An arginine on one of the target's helices sat among the nonpolar side chains of the binding site, with lysines spread around it. The target was an aspartyl-tRNA amidotransferase from Eubacteriales, possibly a single domain of it, and the binder was a 68-residue minibinder that met it with two helices. All structures and binding effects described here were computed, not observed in experiments.

Target sequence: MSKLADRLSEDFKAAMKNKDKDRKTVIQMVRAAVLQYEKDEQVEATDGDIMKIVEKEIKKRRELITEVADQRPEAAEEAKFEISILEDYLPEQLDEAELREIIQNTVNEIGASSMKDMGRVMKEVLAKVQGQADGSSISTIVKEILG

Starting binder: RRRRLRREIEFALRLFLLNLKDVFEYVEENGSEMNSEEDIEDVEEMLEDLLEEFIEELERIARAARRQ

In silico complex, binder last:
């Protein structure tokens, strides 16, 4: 069983005990999406798979907020609340200083010196941060360091 | 169609059973100390919530099947 699947199970039990229907509903929706993925792919979902599912559900809600914010503010607020719950299942994000330090150390470790090395640096940094920073933030800092 | 309906019901049941396993785990983890009226009422409420959600999903599936 993956660590995120264990967390979903623990949080589901806590939400039921605390009678937190909103949190329970969000957790159930994630579990349904994971179950569907496992059935479709004939695999057991990894933490990486679960994180991608959660990111997709967040993206859907951000798009909804953009579409309806002025016309249906109640739906937008509900979506924002659901996003806050979903974000608990993503890794803790690195701040800019932490990310810059990791990128600088990586550049030094692999001997990268110019934009020709951009692909090598991106590959290594993405493996190290594992979803703790988005690719655009990483690429911006890499360009500042190499450029 | 009857094959699509069966698959939707089967999926709803699998999700219900997954959630139900967590209630069983909760009881197992607390079972030696779980004899008060309040503890039993909590488990009953968890089960009632899961059953209500399952029945509502089955009703949704049935309504969708009758319309198309």

Each variant was made from the best design so far and compared with it. Substitutions always refer to the binder.

The binder with D22→Q was predicted to be a weaker hit than the starting design. D22, on helix 1, had formed a salt bridge with that arginine, target R31, hydrogen-bonded to target S9 and rested against target F12 and K13. Glutamine is longer and uncharged, so it could not keep the salt bridge, although the variant was placed too uncertainly to show what it did instead.

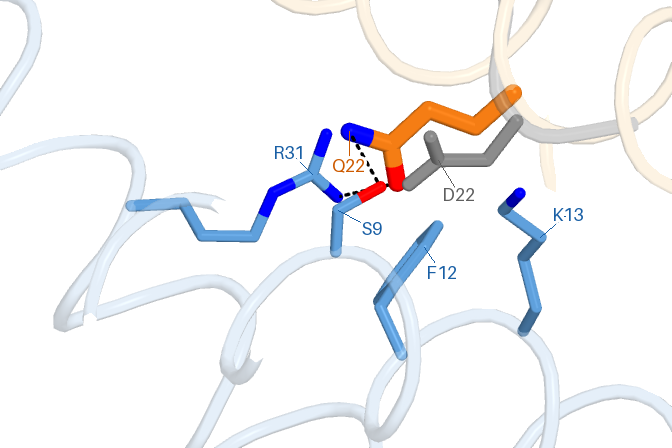
Binder D22→Q beside target S9, F12, K13 and R31, with the old side chain in gray, the new one in orange and target residues in blue. These views use one predicted model apiece and draw its polar contacts as dashes; a bond that most other predictions lack is treated as absent in the text.

The variant combining F11→M and Y26→Q, both on helix 1, engaged the target about as strongly as the starting design in the model. F11 had lain against target A32, L35 and Q36, whereas methionine reached L35 and K39. Y26 had leaned on target K17, but glutamine only grazed K13 and K17, and binder M46 also lost touch with K17. The two effects could not be separated, and neither substitution was kept.

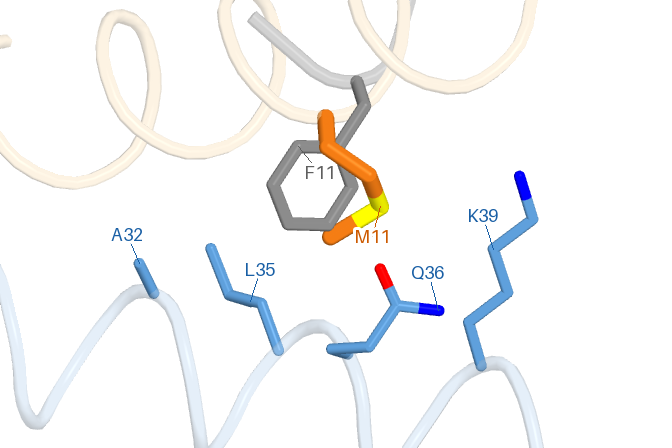
Binder F11→M beside target A32, L35, Q36 and K39.

With L18→A, the binder was expected to bind less tightly. L18, on helix 1, had lain against target R31, whose side chain has a nonpolar stem. Alanine was probably too short to cover it, though no reliable pose emerged.

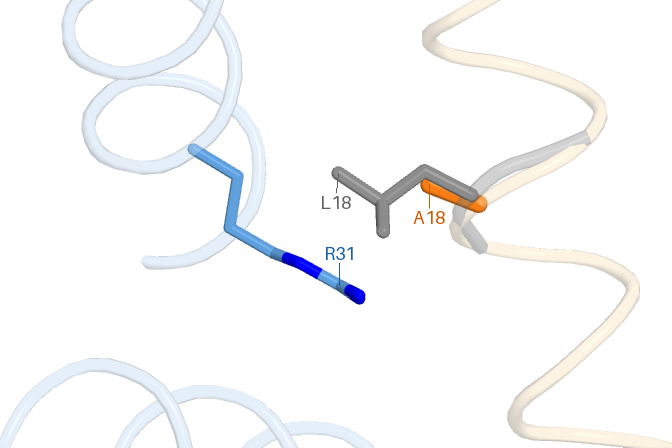
Binder L18→A beside target R31.

For N19→I, predicted binding went down. N19, on helix 1, had touched target F12 and hydrogen-bonded to R31. Isoleucine is branched and has no side-chain group for hydrogen bonding, either of which might have mattered, but the model did not settle on an arrangement.

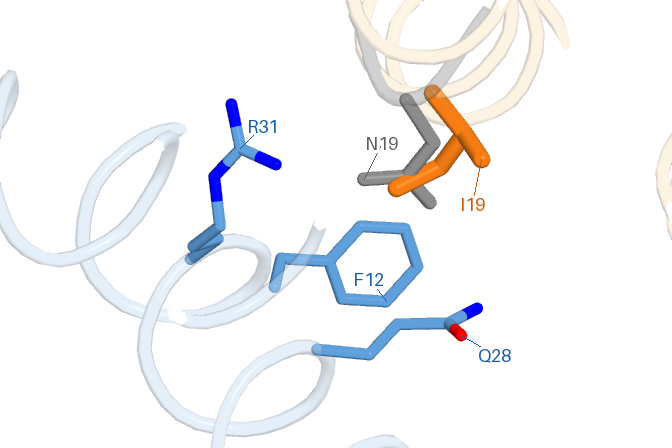
Binder N19→I beside target F12, Q28 and R31.

Under D22→Y, computed binding was far worse, and the binder's position was uncertain. A large neutral ring could not replace the salt bridge to target R31 and may have crowded the space by target S9 and F12.

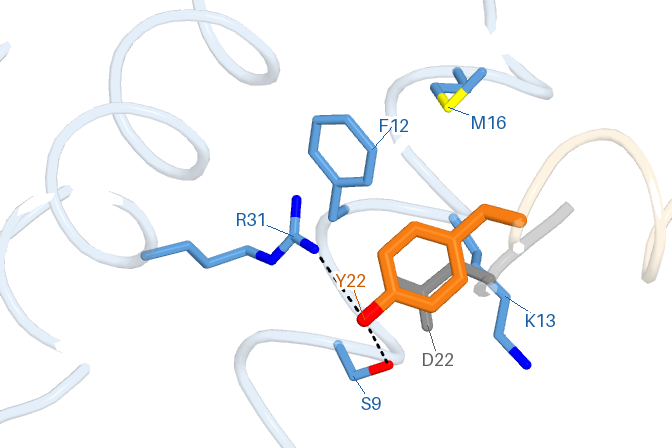
Binder D22→Y beside target S9, F12, K13, M16 and R31.

With N19→S and R67→A together, the binder was predicted to hold the target more firmly. Serine stayed against target F12 and hydrogen-bonded to Q28 in place of R31. Binder L15 lost its contact with R31, and binder E53 its hydrogen bond to Q28. Position 67, at the end of helix 2, had no lasting target contact before or after. That made serine the likelier cause, but neither substitution was tested alone. Both were carried forward.

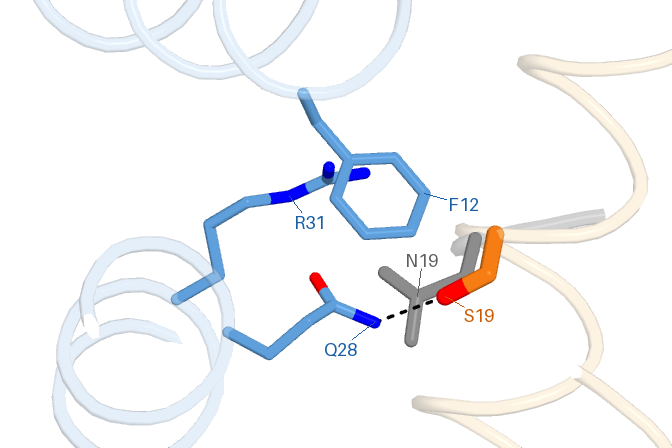
Binder N19→S beside target F12, Q28 and R31.

The binder with Y26→E was a weaker predicted hit than the best design so far. Glutamate formed a salt bridge with target K17, where the tyrosine ring had rested. An exposed ion pair may have been worth less than that nonpolar contact, especially with binder E25 and E29 already supplying negative charge nearby.

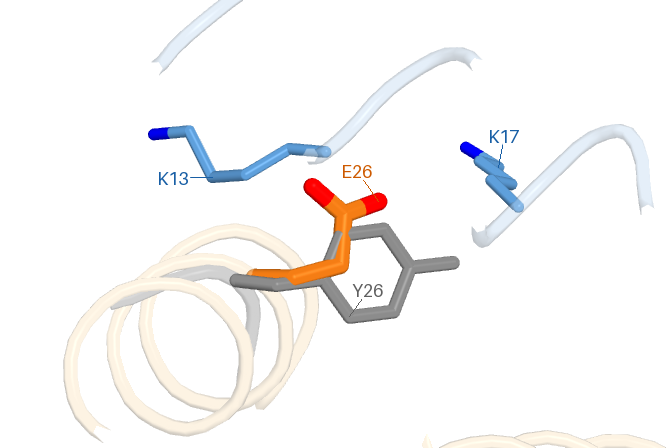
Binder Y26→E beside target K13 and K17.

The E45→D variant was computed to engage the target about as strongly as the best design so far. On helix 2, the shorter acid kept the salt bridge to K19, in a target loop, but no longer lay along it. The charge seemed to be enough, and E45 stayed.

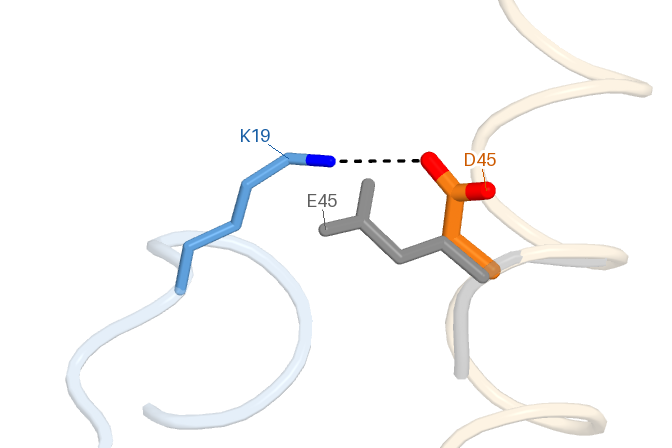
Binder E45→D beside target K19.

With D49→A, the binder was expected to bind less tightly. D49, on helix 2, had formed a salt bridge with target K24, which alanine hardly reached. Losing that charge pairing was the likely cost.

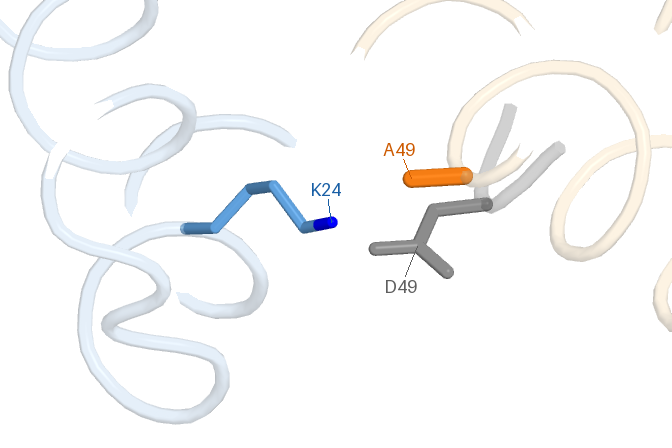
Binder D49→A beside target K24.

For D22→E, predicted binding fell sharply, and the complex could not be modelled reliably. Glutamate kept the charge but added a methylene group. This suggested that the acid needed aspartate's exact reach to meet both target S9 and R31.

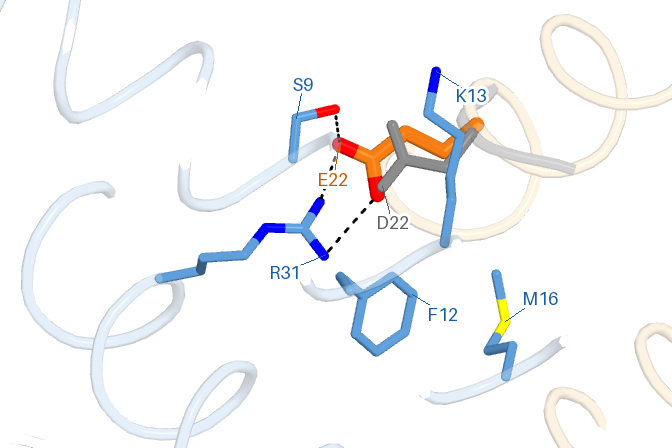
Binder D22→E beside target S9, F12, K13, M16 and R31.

Under L18→F, modelled binding was essentially unaffected. The ring covered target R31 and L35, as leucine did in this design, so there appeared to be room for a larger nonpolar group. Binder E53 traded its salt bridge with target K24 for contact and a hydrogen bond with Q28. Leucine was retained.

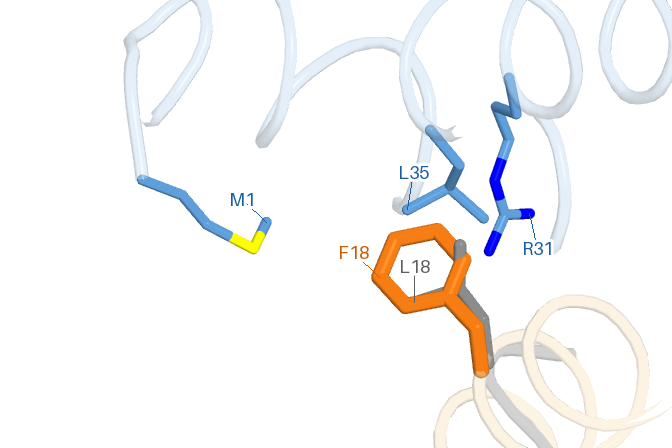
Binder L18→F beside target M1, R31 and L35.

With Y26→F, the binder held the target about as firmly in the prediction. Phenylalanine rested on target K17 just as tyrosine had, implying that the hydroxyl added little. Y26 remained.

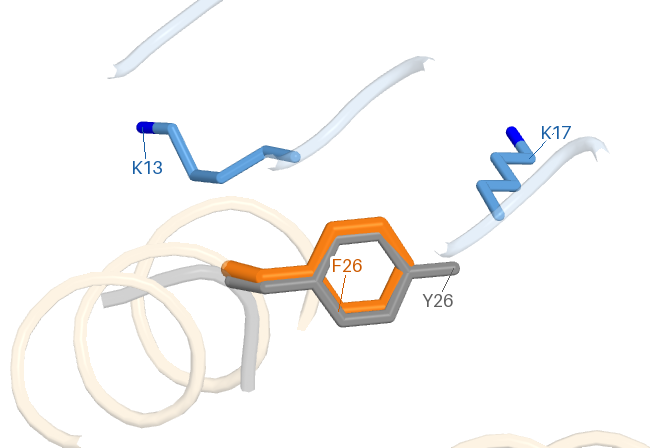
Binder Y26→F beside target K13 and K17.

The binder with E53→D was predicted to be a stronger hit than the best design so far. The shorter acid on helix 2 kept its salt bridge to target K24, and binder D42 gained one with target K17. A small shift in how the helix sat could have linked the two, but that was an inference. D53 was carried forward.

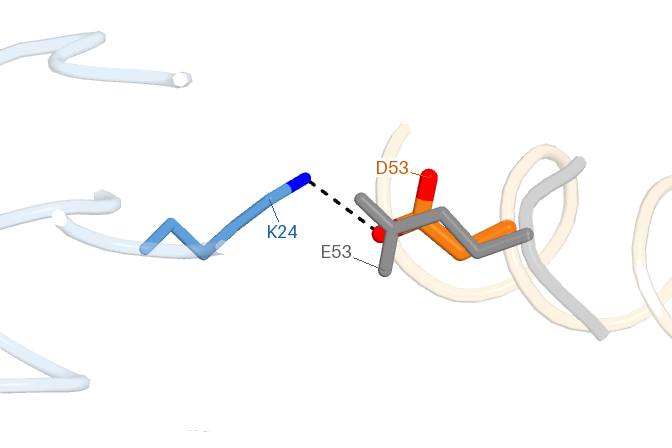
Binder E53→D beside target K24.

The L18→A variant, now in a design containing S19, A67 and D53, was computed to engage the target far less strongly than the best design so far. Leucine had covered target R31 and L35, and with alanine the pose was again unreliable. This supported a need for nonpolar bulk here.

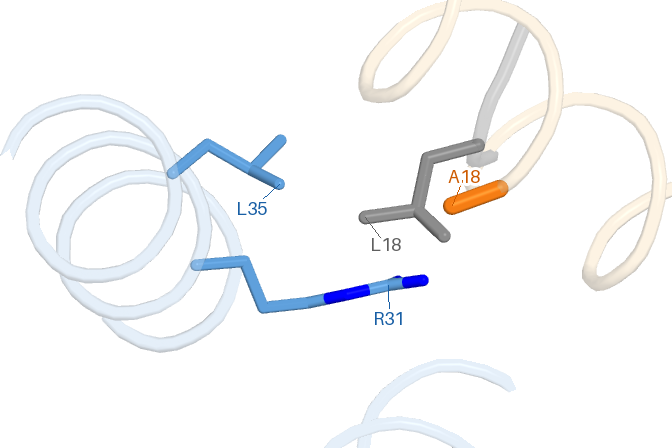
Binder L18→A beside target R31 and L35.

With F11→L, the binder was expected to bind more tightly. Of the target residues under the ring, A32, L35 and Q36, leucine touched only A32. However, binder E10 gained a salt bridge with target K39, and binder L15 came against target Q28 and R31. The smaller side chain may have let helix 1 sit more snugly. L11 was kept.

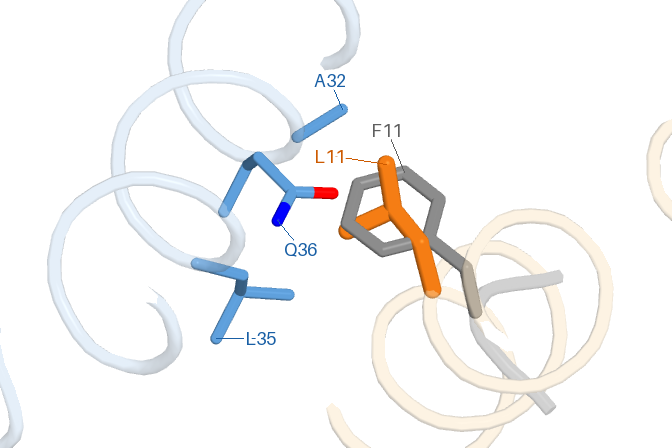
Binder F11→L beside target A32, L35 and Q36.

For E44→R, predicted binding stayed about level. Neither side chain at this helix 2 position made a persistent target contact, which probably explained why reversing the charge mattered so little. The substitution was not adopted.

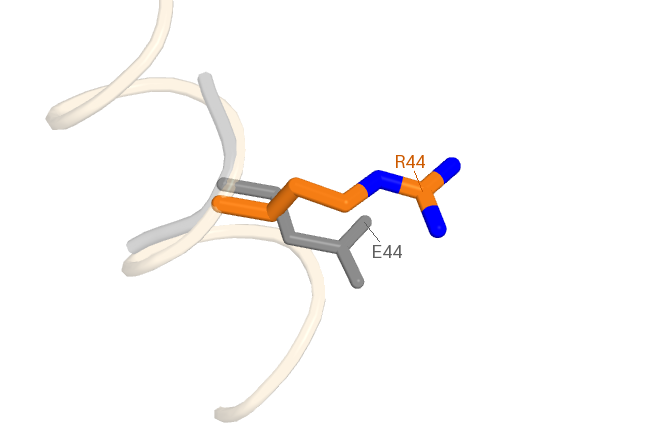
Binder E44→R, with no target residue close enough to be drawn.

Under D22→G, computed binding was far worse. Glycine only brushed target K13, and the links to target S9, F12 and R31 were gone. Binder L11 also lost target A32, and binder D42 its salt bridge with K17, suggesting a wider disturbance. Glycine's poor helix propensity may have contributed.

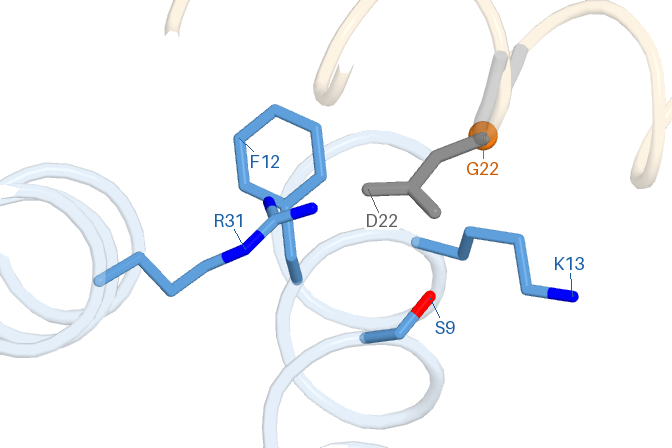
Binder D22→G beside target S9, F12, K13 and R31.

With L18→F and D42→N together, the binder was predicted to hold the target less firmly. Leucine had touched only target R31 in this design, while the ring also reached M1 and L35, and binder R14 gained contacts with target L35 and K39, including a hydrogen bond to the L35 backbone. On helix 2, the neutral N42 lost D42's contact and salt bridge with target K17. Since L18→F had been tolerated earlier, D42→N was the likelier cause, though the background had changed and it was never tested alone. Neither was kept.

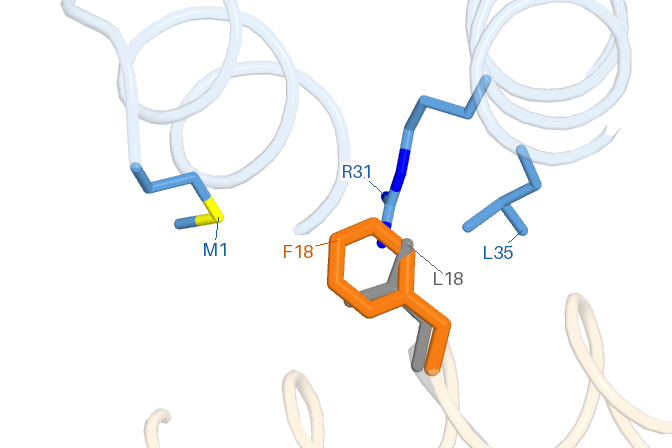
Binder L18→F beside target M1, R31 and L35.

The best design overall carried F11→L, N19→S, E53→D and R67→A. Its predicted binding was far better than the starting design's, and its interface was modelled with confidence.

Final binder: RRRRLRREIELALRLFLLSLKDVFEYVEENGSEMNSEEDIEDVEEMLEDLLEDFIEELERIARAARAQ

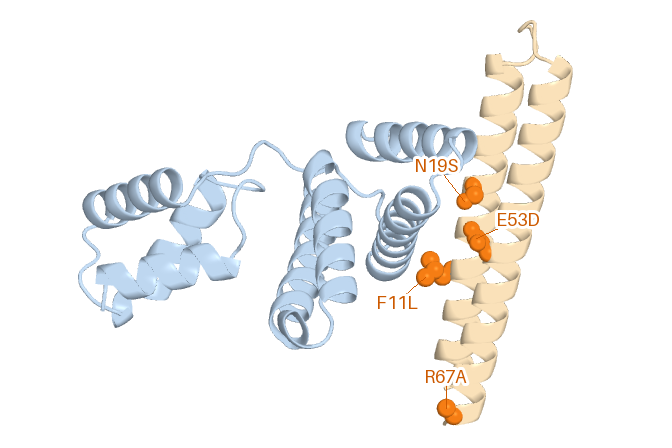
The final complex, with the target in pale blue, the binder in pale orange and side chains that differ from the start as orange spheres.

The predictions favored a binder built around target R31. Binder position 22 called for aspartate, pairing with R31 and hydrogen-bonding to target S9, and position 18 for a substantial nonpolar side chain such as leucine. Leucine outdid phenylalanine at position 11, over target A32. A small polar residue suited position 19, although serine's benefit was seen only alongside R67→A. Binder L15 covered target Q28, R31 and L35, while binder V23, M46 and L50 gathered around target M16, but these positions were never varied.

Around that core, the models favored acids facing the target's lysines: D49 and D53 at K24, either acid at position 45 for K19, and probably D42 at K17. Binder E25 and E29 at target K13, and binder E10 at target K39, followed the same pattern untested. Position 26 was an exception, where either aromatic ring tried did better than glutamate. The changes to avoid, on these predictions, were replacing D22 even with glutamate, shrinking L18 to alanine, putting isoleucine at position 19 and removing the acid at position 49.